Client: This site on a nitroreductase family protein from Peribacillus butanolivorans offers a strand edge needing hydrogen bonds, beside helices that mix greasy and charged side chains. How can a minibinder satisfy both?

The target is: MEDQNIKKELRQIANNQESVEKSSAVIAVLGDTEMYKNVDKIYGMNVEAGFMDQATRERMVSDTMKTDPHAPKETRESIANFDAGLLSMQLMLIAKSKGYDTVTMGGFNKQQFIEKFDVPERYVPIVLIAIGKSAGPSFRTTGLPLNEVAKFI

The starting binder is: MVLIIYPQNMSSLDNSSPQLMAQLQFLKEVLEAIDEMENYDEEEKEMVKSIFEEMKEIHEEALQ

Consultant: It starts by pairing its strand with that edge, while a loop and two helices cover the surrounding surface. All structures and outcomes here are computed predictions, with no binding measurements behind them.

Client: Is binding gained or reduced with the binder mutations Leu13 to Tyr, Pro18 to Ser and His59 to Tyr?

Consultant: Gained, by prediction, and all three are kept. In the loop, Tyr13 reaches beyond target Tyr43 to Met35, Val39 and Ile42. On the second helix, Tyr59 hydrogen-bonds to target Gln90, which histidine only grazes. Either may outweigh Ser18's looser contact with target Tyr43.

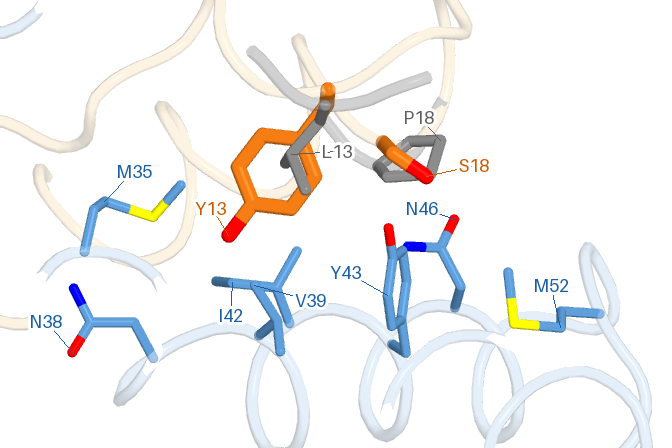
Leu13 to Tyr and Pro18 to Ser, with old side chains gray, new ones orange and target residues, including Met35, Val39, Ile42 and Tyr43, blue. In every panel, a dashed line is a polar contact in that particular model; the discussion ignores those that don't recur across predictions.

Client: Would Met21 to Phe and Ala22 to Phe make it bind any differently from the best design so far?

Consultant: Yes, more weakly, as modelled. On the first helix, Phe22 adds target Met35 and Tyr43, but position 21 trades target Met45 for Asn46, and binder Tyr13 loses target Ile42. The rings may crowd this patch.

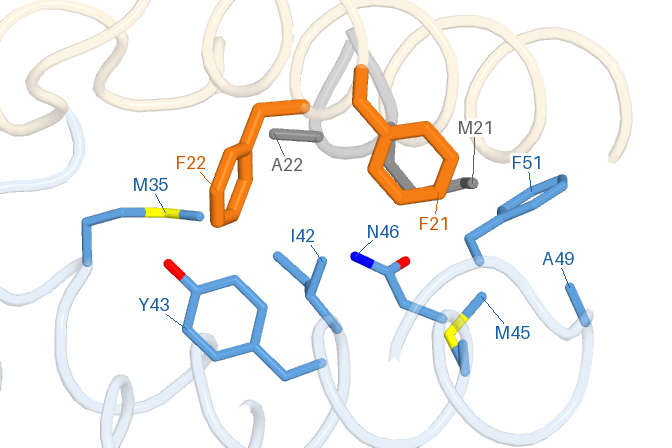
Met21 to Phe and Ala22 to Phe, near target Ile42, Met45 and Phe51.

Client: How do Leu3 to Val, Pro7 to Phe and Met47 to Ile look for binding?

Consultant: Poor; predicted binding deteriorates sharply. In the strand, the shorter Val3 misses target Ile27, and Phe7 gains backbone pairing but loses target Val29. On the second helix, Ile47 loses target Ile131. Together these suggest a poorer hydrophobic fit.

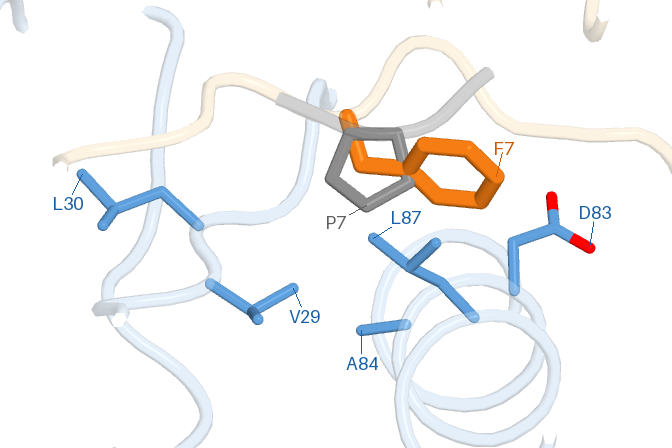
Pro7 to Phe, near target Val29, Asp83 and Leu87.

Client: Is binding gained or reduced with Met1 to Trp, Met21 to Val and Gln23 to Trp?

Consultant: Greatly reduced, in the prediction. Trp1 merely repeats methionine's contacts. Trp23 reaches target Leu86 and Leu87, but Val21 loses target Met45 and binder Leu3 leaves target Ile27, so added bulk may come at the expense of existing packing.

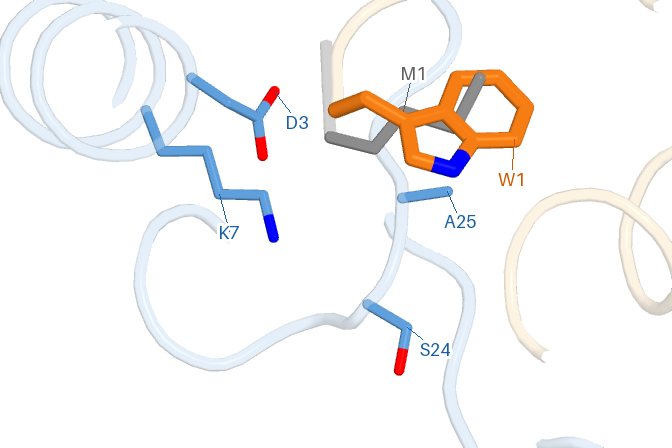
Met1 to Trp, near target Ser24 and Ala25.

Client: Would Ile5 to Val, Pro7 to Leu and Met10 to Phe leave it binding any differently?

Consultant: Yes, more strongly by prediction, making this mutant the best design so far. Leu7 has the backbone NH that proline lacks and extends strand pairing to target Leu30 and Asp32. Its side chain keeps target Val29 and Leu87 while adding Asp83 and Ala84. Phe10 settles against target Asp83 and Leu86, and Val5 preserves isoleucine's contacts. The credit can't be divided.

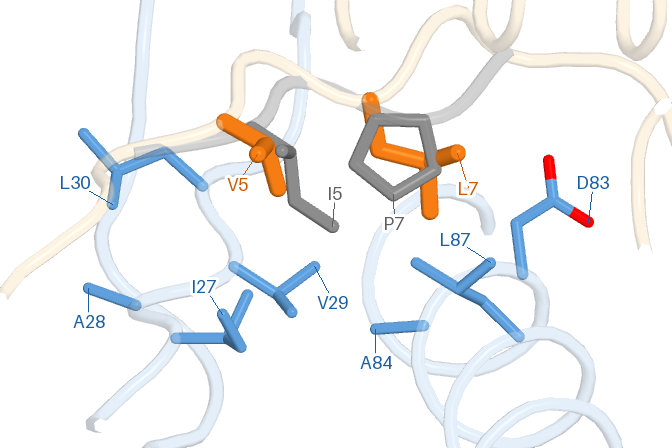
Pro7 to Leu and Ile5 to Val, near target Ile27, Val29, Ala84 and Leu87.

Client: How do Phe10 to Ile and Met21 to Asp look for binding?

Consultant: Poor; modelled binding falls steeply. Ile10 keeps the ring's partners, but Asp21 abandons target Ile42, Met45, Asn46 and Phe51. A short carboxylate probably cannot replace methionine on that largely greasy surface.

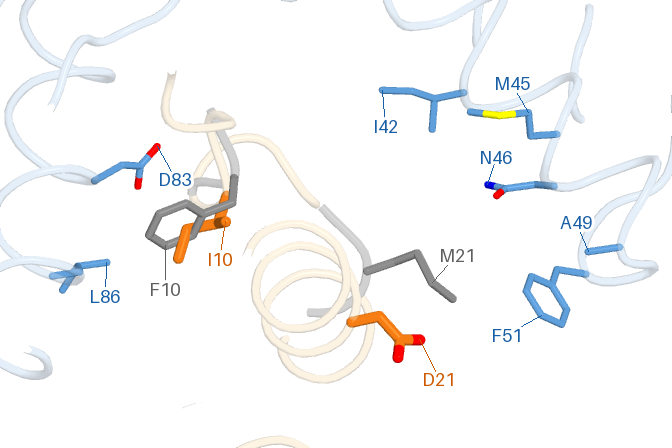
Phe10 to Ile and Met21 to Asp, with target Ile42, Met45, Phe51 and Leu86.

Client: Is binding gained or reduced with Ser11 to Phe and Met47 to Leu?

Consultant: Much reduced, as computed. Phe11 lacks the hydroxyl that ties this loop position to target Asp83, a plausible cost. Leu47 retains target Tyr100 and Ile131, although binder Leu3 and Val48 both slip off target Ile27.

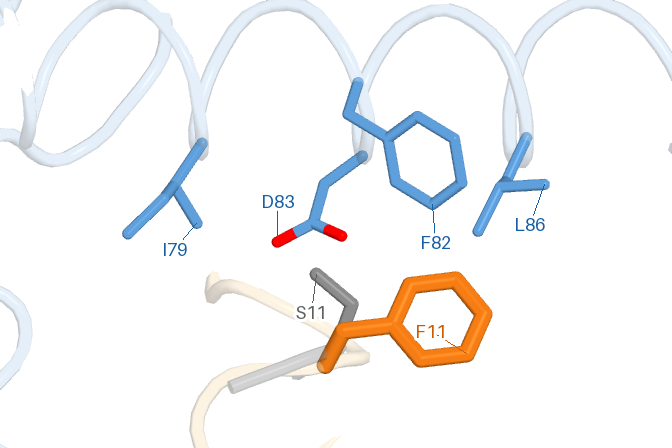
Ser11 to Phe, near target Phe82 and Asp83.

Client: Would Leu3 to Ala and Tyr59 to Trp make it bind any differently?

Consultant: Yes, it is expected to bind more weakly. Ala3 maintains the backbone pairing but no longer reaches target Ile27. Trp59 preserves the hydrogen bond and packing with target Gln90, so the shortened strand residue is the likelier cause.

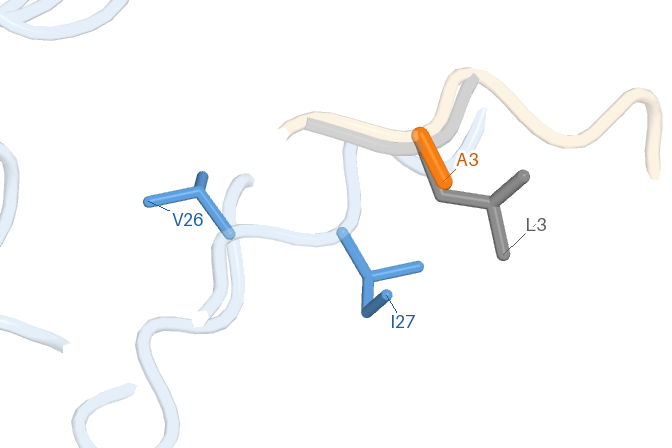
Leu3 to Ala, near target Val26 and Ile27.

Client: How do Ile4 to Met, Tyr6 to Trp and Tyr40 to Leu look for binding?

Consultant: Poor, with a large predicted loss. Met4 still meets target Leu30, Phe113 and Phe117, Trp6 still meets target Leu30 and Tyr123, and loop position 40 stays uninvolved. However, binder Leu3 and Leu7 lose target Ile27 and Val29, respectively, suggesting that the strand sits less snugly.

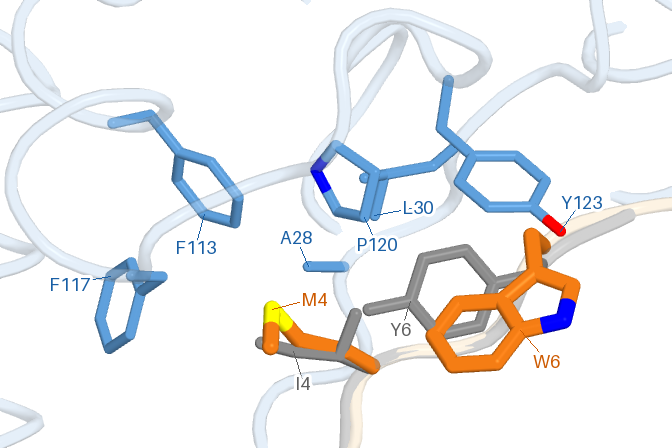
Ile4 to Met and Tyr6 to Trp, near target Leu30, Phe113, Phe117 and Tyr123.

Client: Is binding gained or reduced with Met1 to Arg and Leu3 to Ile?

Consultant: Heavily reduced, by prediction. Arg1 gives up backbone pairing with target Ser24 and contact with Ala25, while Ile3, branching closer to the backbone than leucine, loses target Ile27. This end of the strand may be loosening.

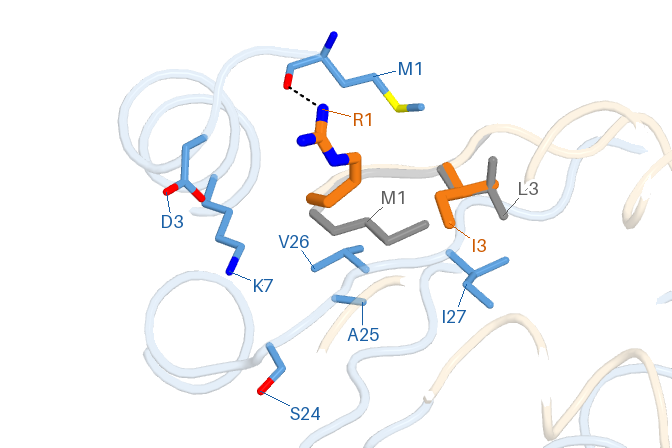
Met1 to Arg and Leu3 to Ile, near target Ser24, Ala25 and Ile27.

Client: Would Asn9 to Pro and Asn15 to Asp leave it binding any differently?

Consultant: Yes, more strongly as modelled, and both loop mutations carry forward. Pro9 sacrifices a hydrogen bond to target Asp83 but nestles against Asp32 and Ala80 as well as Met35. It may also stiffen the loop. Asp15 has no lasting target contact, so its share is unclear.

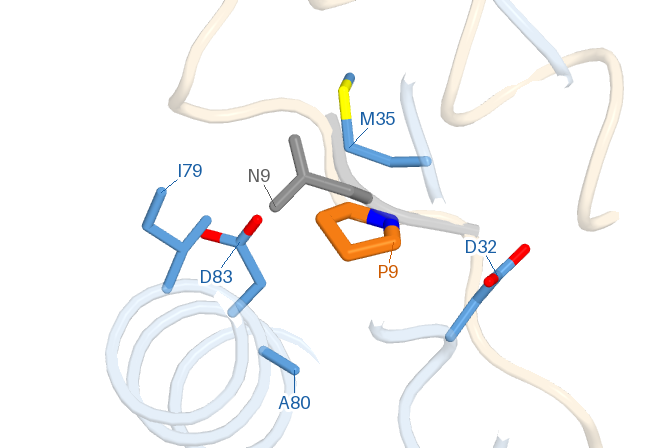
Asn9 to Pro, near target Asp32, Met35 and Ala80.

Client: How do Gln8 to Pro, Ser11 to Thr and Ser17 to Thr look for binding?

Consultant: Poor; computed binding deteriorates. Both threonines retain the serines' contacts, but Pro8 only brushes target Asn38, where glutamine rests, and binder Pro9 loses target Ala80. Consecutive prolines may constrain the loop awkwardly.

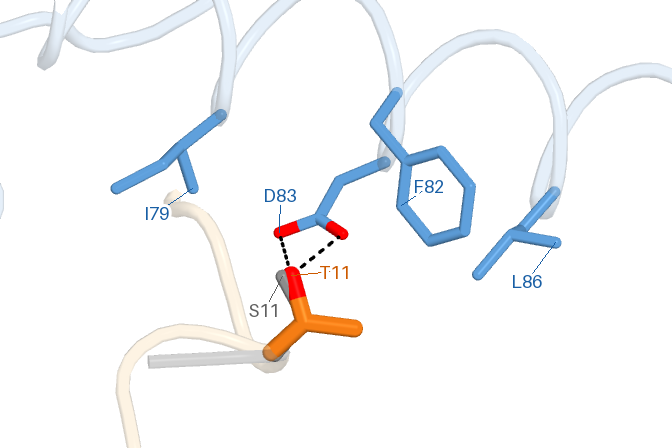
Ser11 to Thr, near target Phe82 and Asp83.

Client: Is binding gained or reduced when Ser11 to Thr comes with Gln23 to Met, Tyr40 to Val and Glu44 to Asp?

Consultant: Gained, in the prediction, and all four are kept. Thr11 preserves the hydrogen bonds to target Asp83 and adds packing there. On the second helix, the shorter Asp44 still touches target Ser24 but is no longer close to target Asp3, probably easing repulsion. Val40 loses contact with that aspartate, and Met23 just skims target Leu87 and Gln90. No mutation is isolated as the cause.

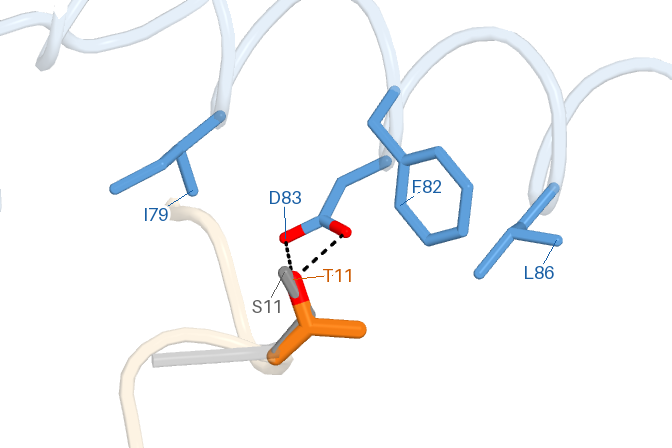
Ser11 to Thr, with target Ile79, Phe82, Asp83 and Leu86.

Client: Would Leu3 to Pro, Gln8 to Glu and Gln25 to Arg make it bind any differently from the best design so far?

Consultant: Yes, more weakly, by prediction. Pro3 still touches target Ile27 but, lacking a backbone NH, loses pairing with Val26. Glu8 trades target Asn38 for Met35, and Arg25, on the first helix, leaves target Lys41 and Met45. Each could contribute.

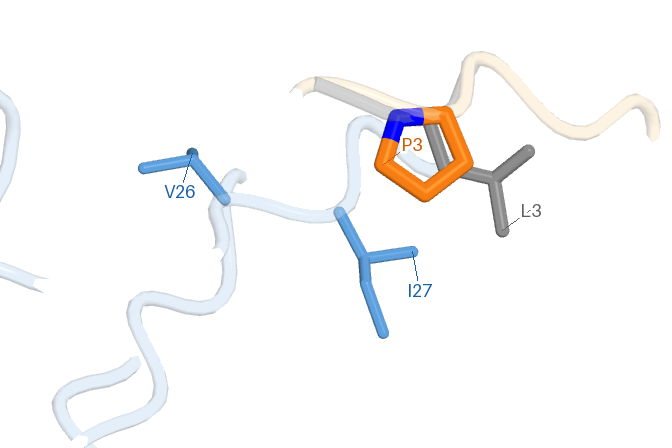
Leu3 to Pro, near target Val26 and Ile27.

Client: How do Leu7 to Glu and Phe10 to Leu look for binding?

Consultant: Poor; expected binding drops a long way. Glu7 stays paired through its backbone but loses target Val29 and Ala84, and brings a probably unwelcome negative charge beside target Asp83. Leu10 also forfeits the ring's packing against target Asp83 and Leu86.

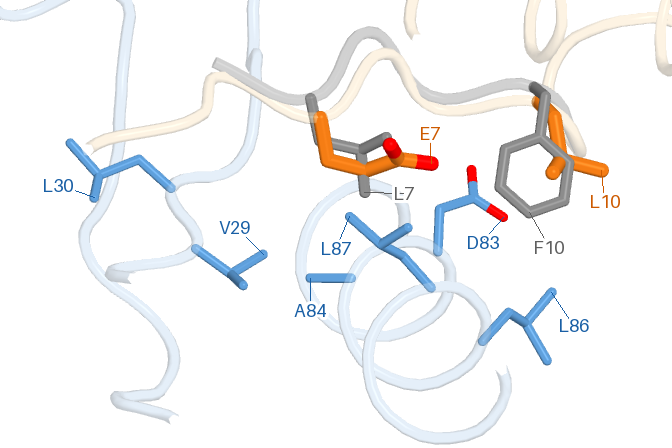
Leu7 to Glu and Phe10 to Leu, near target Val29, Asp83, Ala84 and Leu86.

Client: Is binding gained or reduced with Asp44 to Asn and Tyr59 to Trp?

Consultant: Neither; predicted binding is about unchanged, and the mutant is not kept. Asn44 adds a hydrogen bond to the backbone of target Ser24, while Trp59 keeps its bond to target Gln90 but loses the packing there. These effects may cancel, or both be small.

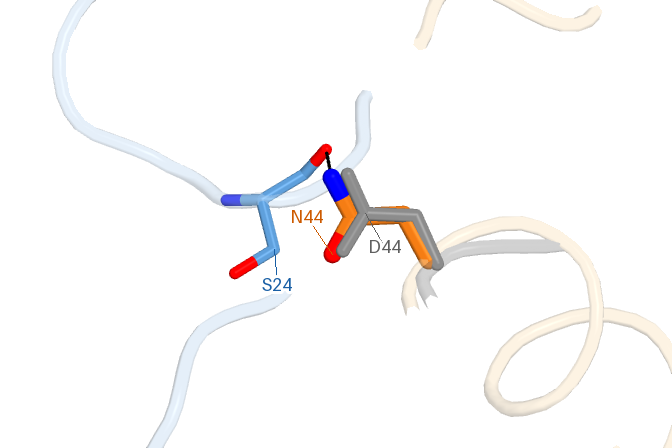
Asp44 to Asn, beside target Ser24.

Client: Would Asp44 to Arg and Met55 to Arg leave it binding any differently?

Consultant: Yes, far more weakly, as computed. The binder cannot be placed reliably, so its new contacts are unknown. Met55 normally lies among target Leu87, Gln90, Leu91 and Ile94, where burying a charge would probably be costly, though Arg44 may contribute too.

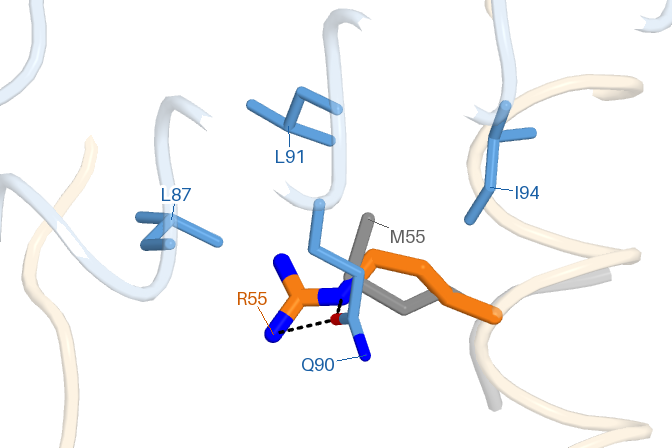
Met55 to Arg, with target Leu87, Gln90, Leu91 and Ile94.

Client: How do Phe10 to Arg and Met23 to Tyr look for binding?

Consultant: Poor; modelled binding deteriorates severely. Arg10 forms a salt bridge with target Asp83 but gives up Leu86, and binder Leu7 loses target Val29 and Leu87. Tyr23 remains marginal. The charge pair apparently cannot repay the lost packing.

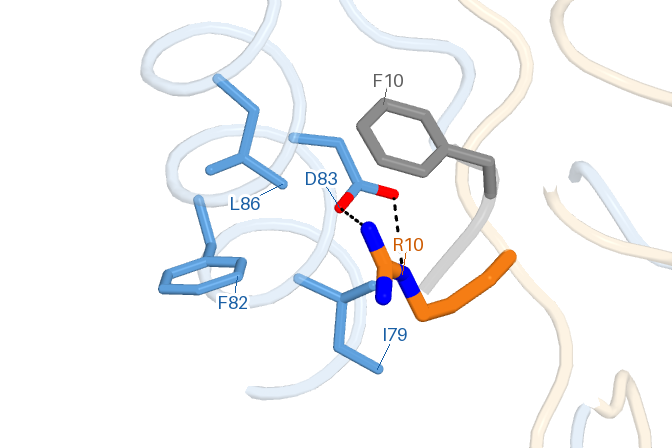
Phe10 to Arg, near target Asp83 and Leu86.

Client: Is binding gained or reduced with Met1 to Tyr and Tyr13 to Trp?

Consultant: Sharply reduced, by prediction. Both positions keep their partners, and Trp13 adds target Met35. Binder Gln8 and Pro9 lose target Asn38 and Ala80, respectively, but the contacts don't readily explain so large a drop.

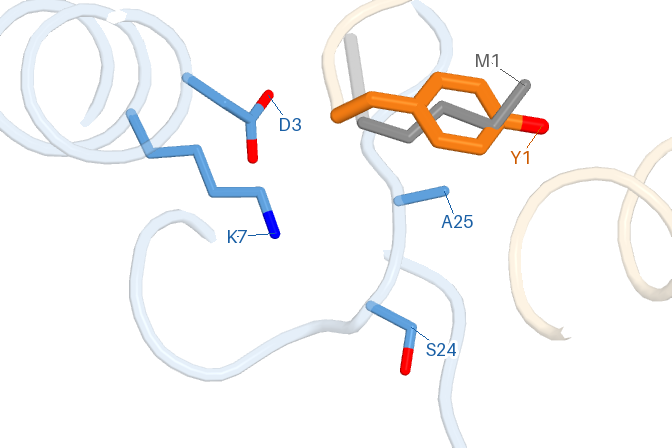
Met1 to Tyr, near target Asp3, Ser24 and Ala25.

Client: Which design is best overall?

Consultant: The mutant that adds Thr11, Met23, Val40 and Asp44 to the previously kept Val5, Leu7, Pro9, Phe10, Tyr13, Asp15, Ser18 and Tyr59. It is predicted to bind far better than the starting design, with a confidently modelled interface.

Its sequence is: MVLIVYLQPFTSYDDSSSQLMAMLQFLKEVLEAIDEMENVDEEDKEMVKSIFEEMKEIYEEALQ

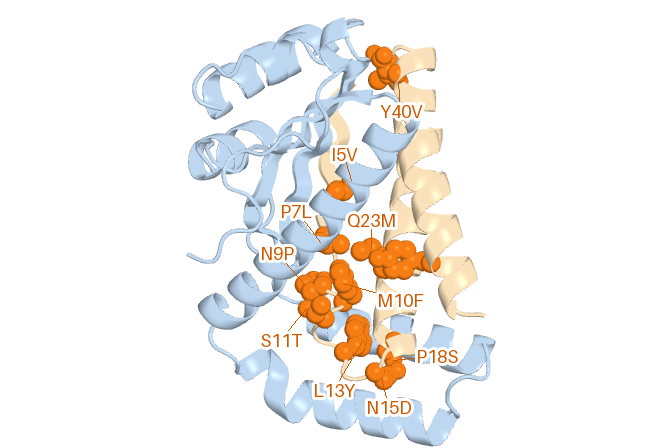
The final complex, with the target pale blue, the binder pale orange and side chains that differ from the start as orange spheres.

Client: So what does this target want from a binder?

Consultant: The predictions favor a strand paired with the target's edge through binder positions 1, 3, 5 and 7. It carries methionine at 1, leucines at 3 and 7 against target Ile27 and Val29, and Ile4 and Tyr6 facing the target's aromatic patch. In the binder's loop, they favor proline at 9, phenylalanine at 10 over target Leu86, a small hydroxyl side chain at 11 for target Asp83, and tyrosine at 13. On the binder's helices, Met21, Met47, Ile51 and Met55 cover greasy surfaces, Tyr59 hydrogen-bonds to target Gln90, and Glu29 and Glu54 pair with target Lys41 and Lys98.

Because the mutations come in groups, these preferences are inferences. The predictions favor avoiding charge at binder positions 7, 10, 21 and 55, proline within the strand, and extra bulk that disturbs packing already in place.